Designing a minibinder against a CBS domain-containing protein

The target was a CBS domain-containing protein from Nitrobacteraceae.

Target sequence: MTVRAILSAKGPQVASVEPDVKLSAAVKILSERQIGSVLVLSDTRIDGILSERDIVHALDKRGAAALDEPVSAAMSRKVVSCRLSDTVAHLMEVMTAEKFRHLPVVEEGKLVGLVSIGDVVKLRVQEYEAEQEALRDYIKTA

Starting binder sequence: MSSSDDDIASALLKLVALILKKYKRDGEIFDTFRRAMRRAISRGDPKEAMQLIIWFLEEVGEDTLAEELRKIMRNGDFPAEDLEEFIRRVEQ

Here is the predicted structure of the unmutated complex.
């Protein structure tokens, strides 16, 4: 099972903002779309990832004034990407060990998606249960 | 299987049971965790089970416990004693 399988199941769309957008605007996007993170992009470059957790941290450290700061002041700058051919097992190791909750999927220098630990877990469950159902149906018809 | 592997497996199963009991709740996150853990146990994959517990703890806001478990896992050879101490922390 590879990253390609995850993106096929969840779709390629990725929510993003520019780094100079106010943090308050990013909060609105996260809330309206009911998502936990957005990519921070400059043209074709991934500058970072902004999560709900990053926003809470900024508010804790700098109070309400943080909402008027640019997203770049609060975002996580350490971004590790993956490729469509990467195995899901390798992704789980990297994301767990390094505390990356999301990995951008980059192919030939282009952003093609975003994957999370939750995406991996959901797909593994779906495949396992489909396999168990297929086995049960085989036993019934044999 | 070595006696060290048996000790780790026993502690891990105890930890899984404790997490399922303590954080039992309605909702997609717990349901997904429970189903995913069934898969991990059926495959005999202690690393996957640990990864799932860390993920679940973070999803339910137990970031401190998740980081402690991550540190145990990061050492690469997680002795049963470290897991047993962690179990006592969760029981509190």
């Amino acid at each position: 099972m590879t990253v390609r399988a995850i993106l096929s199941a969840k779709g390629p769309q990725v929510a993003s903002v520019e780094p100079d957008v106010k943090l308050s605007a990013a909060v609105k996007i996260l809330s309206e779309r009911q998502i936990g993170s957005v990519l921070v992009l400059s043209d074709t470059r991934i500058d970072g990832i902004l999560s709900e957790r990053d926003i809470v941290h900024a508010l804790d450290k700098r109070g309400a004034a943080a909402l008027d700061e640019p997203v770049s002041a609060a975002m996580s700058r350490k971004v590790v990407s993956c490729r469509l051919s990467d195995t899901v097992a390798h992704l789980m190791e990297v994301m767990t060990a390094e505390k990356f909750r999301h990995l951008p999927v980059v192919e030939e220098g282009k952003l093609v998606g975003l994957v999370s630990i939750g995406d991996v877990v959901k797909l593994r469950v779906q495949e396992y249960e489909a396999e168990q159902e297929a086995l049960r149906d085989y036993i019934k018809t044999a | 299987m070595s006696s060290s592997d048996d000790d780790i497996a026993s502690a891990l199963l105890k930890l899984v049971a404790l997490i399922l009991k303590k954080y039992k709740r309605d909702g997609e996150i717990f349901d997904t965790f429970r189903r995913a853990m069934r898969r991990a146990i059926s495959r005999g994959d202690p690393k996957e089970a640990m990864q799932l517990i860390i993920w679940f703890l973070e999803e339910v806001g137990e970031d401190t416990l998740a980081e402690e478990l991550r540190k145990i896992m990061r050492n690469g050879d997680f002795p049963a004693e470290d897991l047993e101490e962690f179990i006592r922390r969760v029981e509190q």

All structures and binding effects here were computed, and experiments would be needed to confirm them.

The first variant combined E48->N and R74->W, and the template, initially the starting binder, was predicted to remain by far the better binder. Binder E48 had formed a salt bridge with target R124, and R74 a hydrogen bond to the backbone of target A97. The variant could not be placed reliably on the target. Asparagine lacks the charge and tryptophan is bulky, so either could have been responsible.

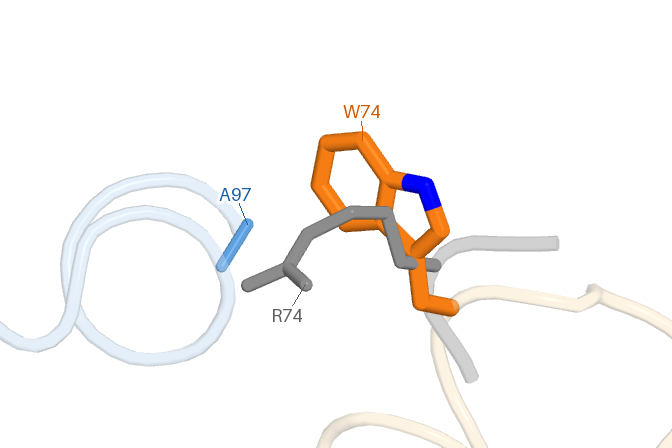
R74->W near target A97, with the old side chain gray, the new one orange and target residues blue. The close-ups each come from a single predicted structure, whose polar contacts are dashed; only those that persist from model to model count as bonds in the text.

The short version for A36->L: likely much worse binding. In the binder's second helix, A36 had only grazed target V121 and V125. Leucine might suit such hydrophobic neighbors, but no dependable complex emerged, and the contacts left the loss unexplained.

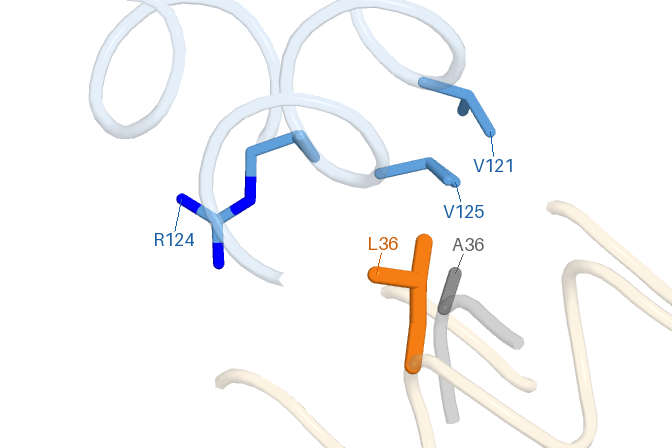
A36->L with target V121, R124 and V125.

With R35->A and E48->D, the predicted interaction was severely undermined. Binder R35 had rested on target V125 and paired with E129, which alanine is too small to do. Aspartate keeps the charge of E48 but has less reach toward target R124. The binding mode became uncertain, and the substitutions' effects could not be separated.

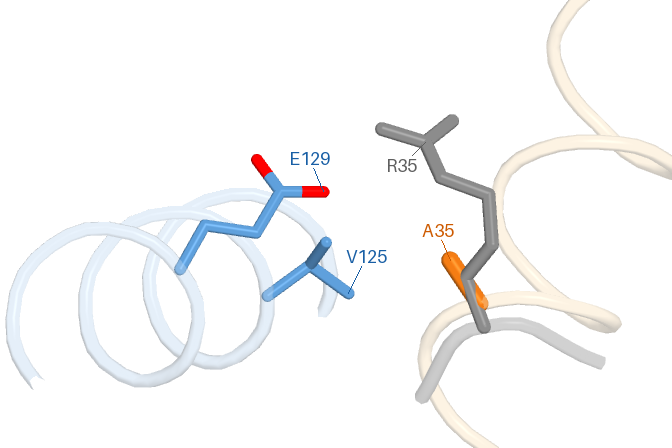
R35->A with target V125 and E129.

When E48->K was tried alone, the template was expected to bind far better, and the variant found no convincing position. Lysine put a positive charge where the binder's third helix had paired with target R124, presumably turning attraction into repulsion.

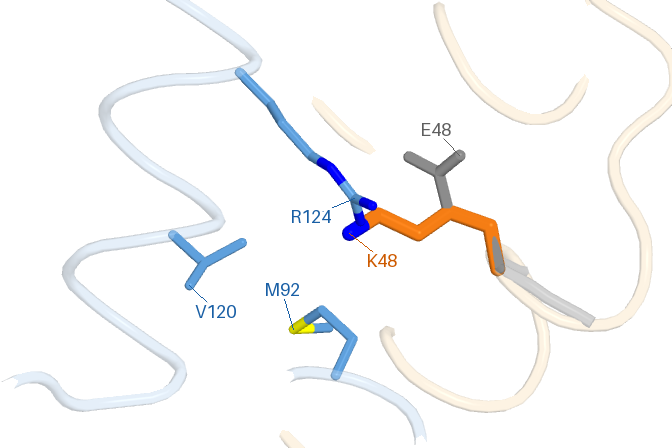
E48->K laid onto the template's pose, with target M92, V120 and R124.

For R38->Y, the forecast was much worse binding. Binder R38, in the second helix, had made only glancing contact with target Y128. So little contact did not explain why the tyrosine variant had no well-defined complex.

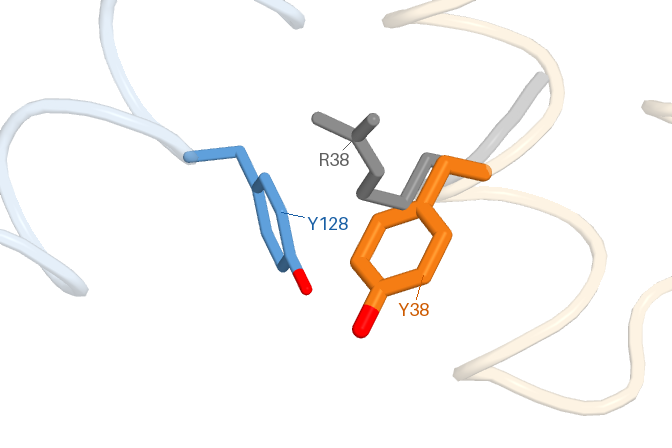
R38->Y with target Y128.

Q51->V together with R70->I greatly weakened the modelled interaction, leaving the binder's placement in doubt. Binder Q51 had lain against target M92 and T96. R70, in the fourth helix, had hydrogen-bonded to the backbone of target T96 and rested against K99 despite their like charges. Both replacements are shorter, and their side chains cannot form hydrogen bonds, so either may have hurt.

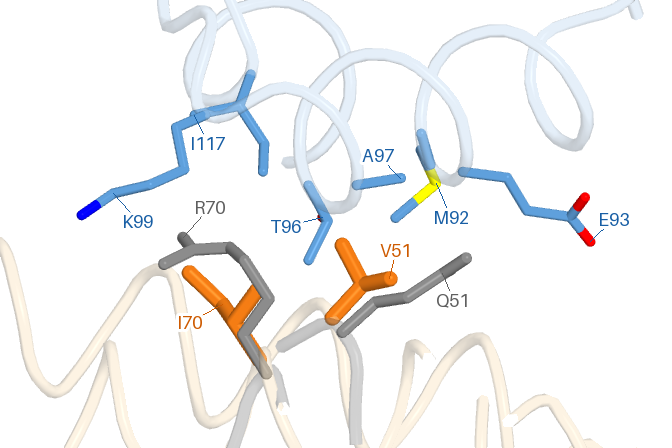
Q51->V and R70->I with target M92, E93, T96, A97, K99 and I117.

Against E28->L plus E67->L, the template remained much the stronger predicted binder. Binder E28 had formed a salt bridge with target K122, while E67 had just brushed K99. No reliable complex was found, perhaps because leucines offer no countercharge to these lysines.

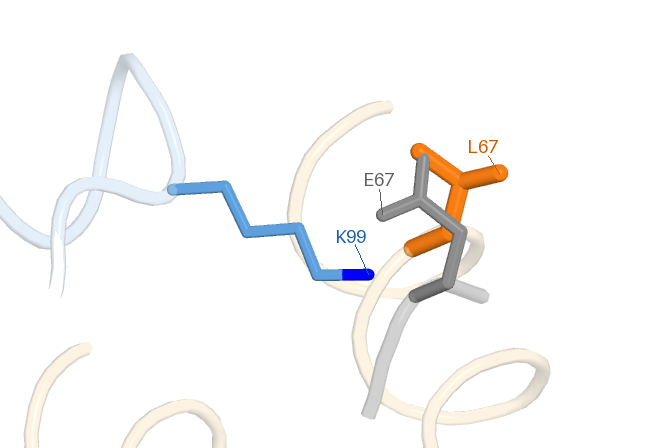
E67->L with target K99.

The short version for E59->D: likely much better binding. In the binder's third helix, E59 had made no lasting contact, whereas D59 formed a salt bridge with target R101. The shorter side chain apparently held its carboxylate in a more useful place. Elsewhere, binder T32 settled against target V121, K122 and V125, while S42 lost its hydrogen bond to target Y128, L52 left target V121 and W55 left target G118. The gain may therefore also reflect a shift across the interface. This variant became the template.

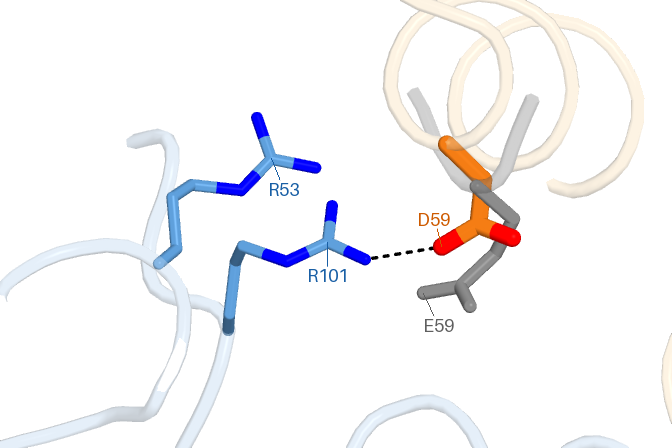
E59->D with target R53 and R101.

Under R39->E and E48->R, the computed interaction was badly undermined, with no trustworthy placement. Binder R39 had leaned on target Y128 near the like-charged R124, and E48 had packed against target M92 and R124 while keeping its salt bridge. Moving the negative charge to position 39 evidently did not make up for an arginine facing target R124.

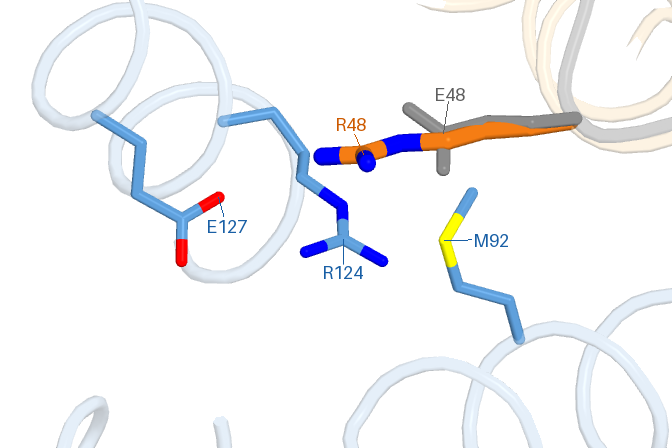
E48->R laid onto the template's pose, with target M92, R124 and E127.

With Q51->E, the template was predicted to keep a wide lead, and the variant's binding mode was unresolved. Glutamate has nearly the shape of binder Q51, which packed against target M92 and T96. Its charge was therefore the likely problem, being costly to bury and close to target E93.

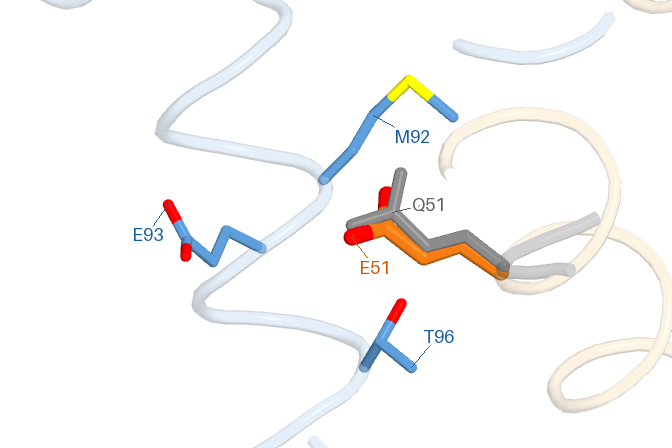
Q51->E laid onto the template's pose, with target M92, E93 and T96.

For M73->R, the expectation was much worse binding. In the binder's fourth helix, M73 had scarcely reached target T96. R73 formed a salt bridge with target E93, and binder Q51 gained a hydrogen bond to it. However, binder K47 lost its own bridge to E93, and W55 lost contact with target M95. The arginine may have displaced an existing partner, so a new salt bridge need not be a net gain.

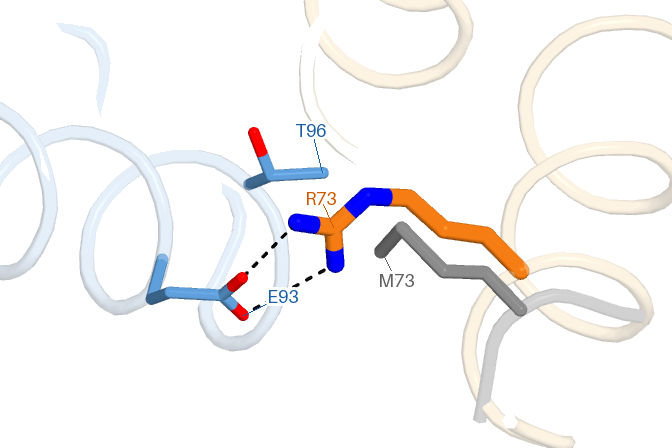
M73->R with target E93 and T96.

R39->L left the predicted interaction about as strong as before. Leucine kept the binder's contact with target Y128, added V125 and removed the positive charge near R124. Binder D59 gained a salt bridge with target R53, while W55 left target M95. Packing seemed to matter more than charge at position 39, and the template was retained.

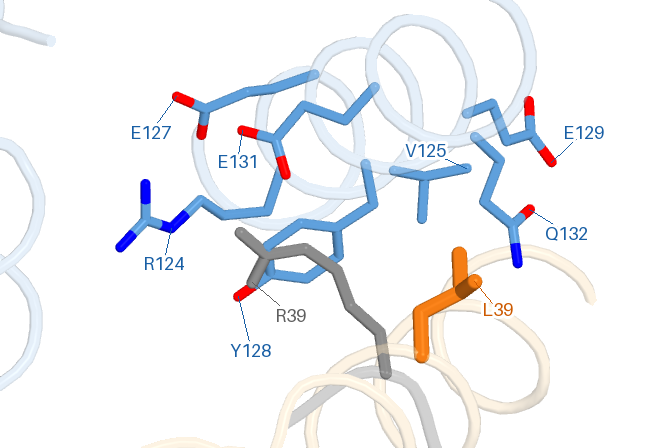
R39->L with target R124, V125, E127, Y128, E129, E131 and Q132.

When E48->L was introduced, the template was expected to be far the better binder, and no credible complex formed. Leucine could in principle replace the binder's packing against target M92, but not the salt bridge to R124. Hydrophobic bulk was apparently no substitute for the glutamate.

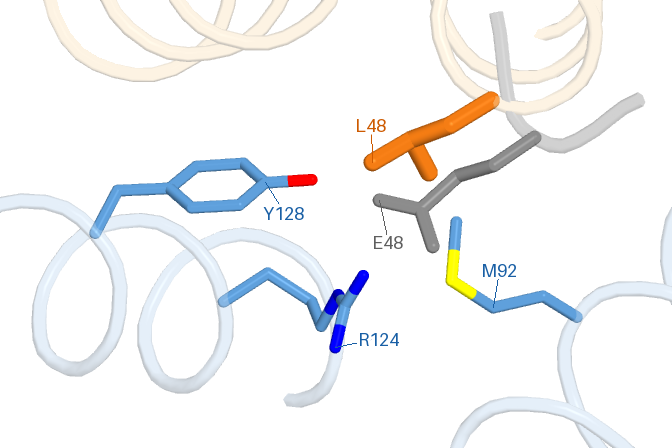
E48->L with target M92, R124 and Y128.

The short version for R35->K with M73->Y: likely better binding. Binder K35 preserved the arginine's packing on target V125 and its salt bridge with E129. Y73 went beyond methionine's faint contact, lying against target T96 and A97 and hydrogen-bonding to E93. Being neutral, it could apparently share E93 with binder K47, as arginine had not. Binder R74 gained a hydrogen bond to the backbone of target A97, while W55 left target M95. Neither substitution was tested alone, so the credit belonged to the pair, and both passed into the template.

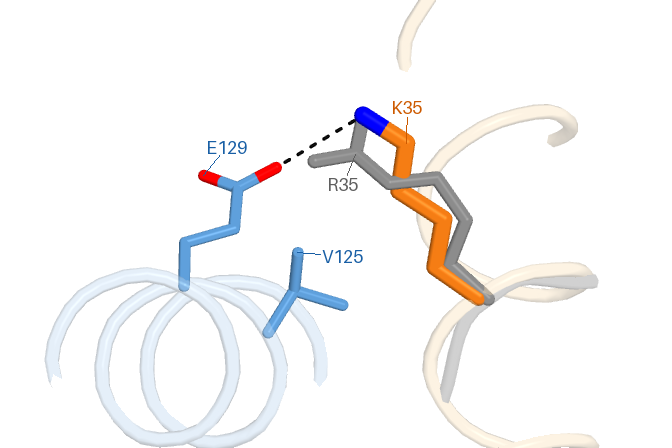
R35->K with target V125 and E129.

Due to E58->I and E67->D, the modelled interaction was plainly weakened. Binder E58 had formed a salt bridge with target R101 and a backbone hydrogen bond with R53. I58 instead packed against target K99 and R101, with a backbone hydrogen bond to R101, while D67 kept the salt bridge to K99. Binder W55 gained contact with target M95 and R70 bonded to the backbone of target A97, but E48 stopped packing on target R124. The lost charge at position 58 was a plausible cause, though it was not isolated.

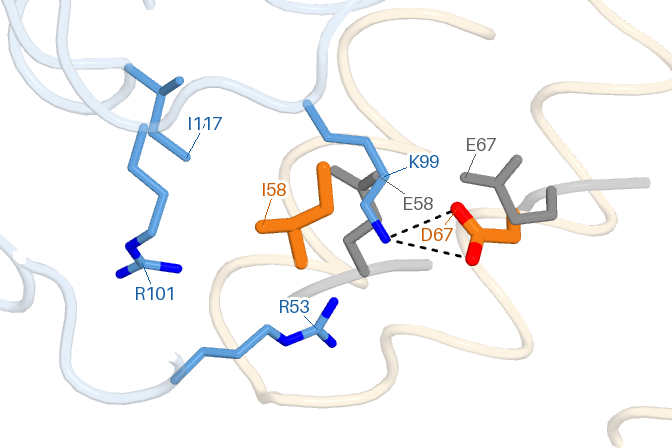
E58->I and E67->D with target R53, K99, R101 and I117.

When A36->L was tried on this template, the two designs were about matched in predicted binding. Where alanine had hardly reached, L36 packed against target V121, R124 and V125. Binder K35 moved from target V125 to Y128 and R43 paired with target E131, but T32 lost target V121 and K122. Gains and losses seemed to cancel, and the template stayed. The contrast with the starting binder showed that a substitution's effect can depend on its background.

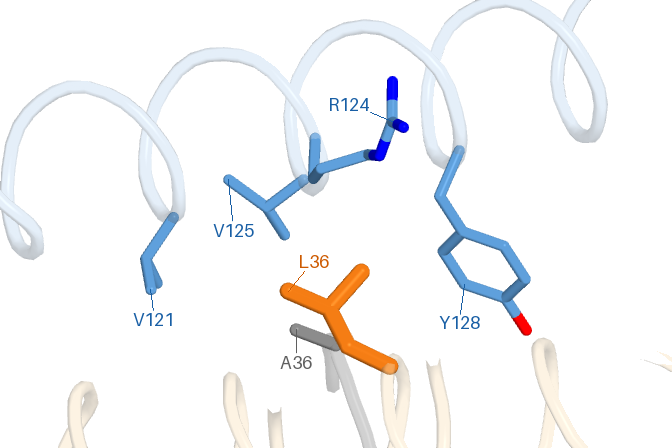
A36->L with target V121, R124, V125 and Y128.

For W55->Y with E58->R, the prediction was much worse binding. Binder W55 had packed against target M92, I117, V120 and V121 and hydrogen-bonded to T96. Y55 kept that bond, bonded to the M92 backbone and packed against M92, M95, T96 and I117, but no longer reached the valines. Binder R58 exchanged its ties to target R53 and R101 for hydrogen bonds to the backbone of M95, T96 and E98. Binder R43 paired with target E131, but T32 left target V125, E67 lost target K99, and R70 traded its hydrogen bond with target T96 for packing. The smaller ring, the reversed charge or both could have been responsible.

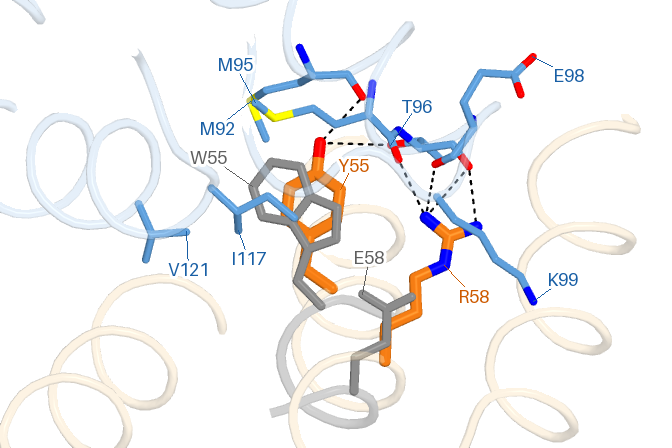
W55->Y and E58->R with target M92, M95, T96, E98, K99, I117 and V121.

The best design carried E59->D, R35->K and M73->Y. It was predicted to bind far better than the starting binder, with a confidently modelled interface.

Final binder sequence: MSSSDDDIASALLKLVALILKKYKRDGEIFDTFRKAMRRAISRGDPKEAMQLIIWFLEDVGEDTLAEELRKIYRNGDFPAEDLEEFIRRVEQ

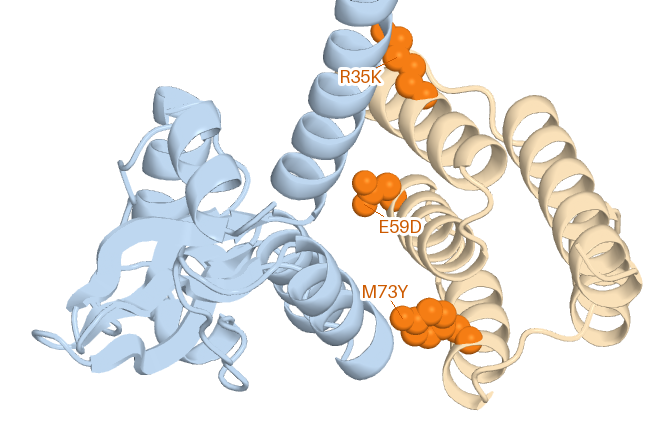
The final complex, with the target pale blue, the binder pale orange and side chains differing from the start as orange spheres.

The predictions favored a hydrophobic center, with binder W55 against target M92, I117, V120 and V121, neutral Q51 against M92 and T96, and T32, F33 and L52 adding packing. Around it they favored acids facing the target's basic residues: E48 for R124, E58 and D59 for R101, D63 for R53, and E67 for K99. Binder K35 and K47 paired with target E129 and E93, while R70, Y73 and R74 supplied hydrogen bonds along the target helix from E93 to A97. Position 39 accepted arginine or leucine against target Y128.

The predictions argued against replacing binder E48, putting an acid at 51 or arginine at 73, and introducing tyrosine at 38. Giving up E58 or W55 also looked unfavorable, though only in paired substitutions. Extra contacts did not reliably improve predicted binding when they displaced existing ones.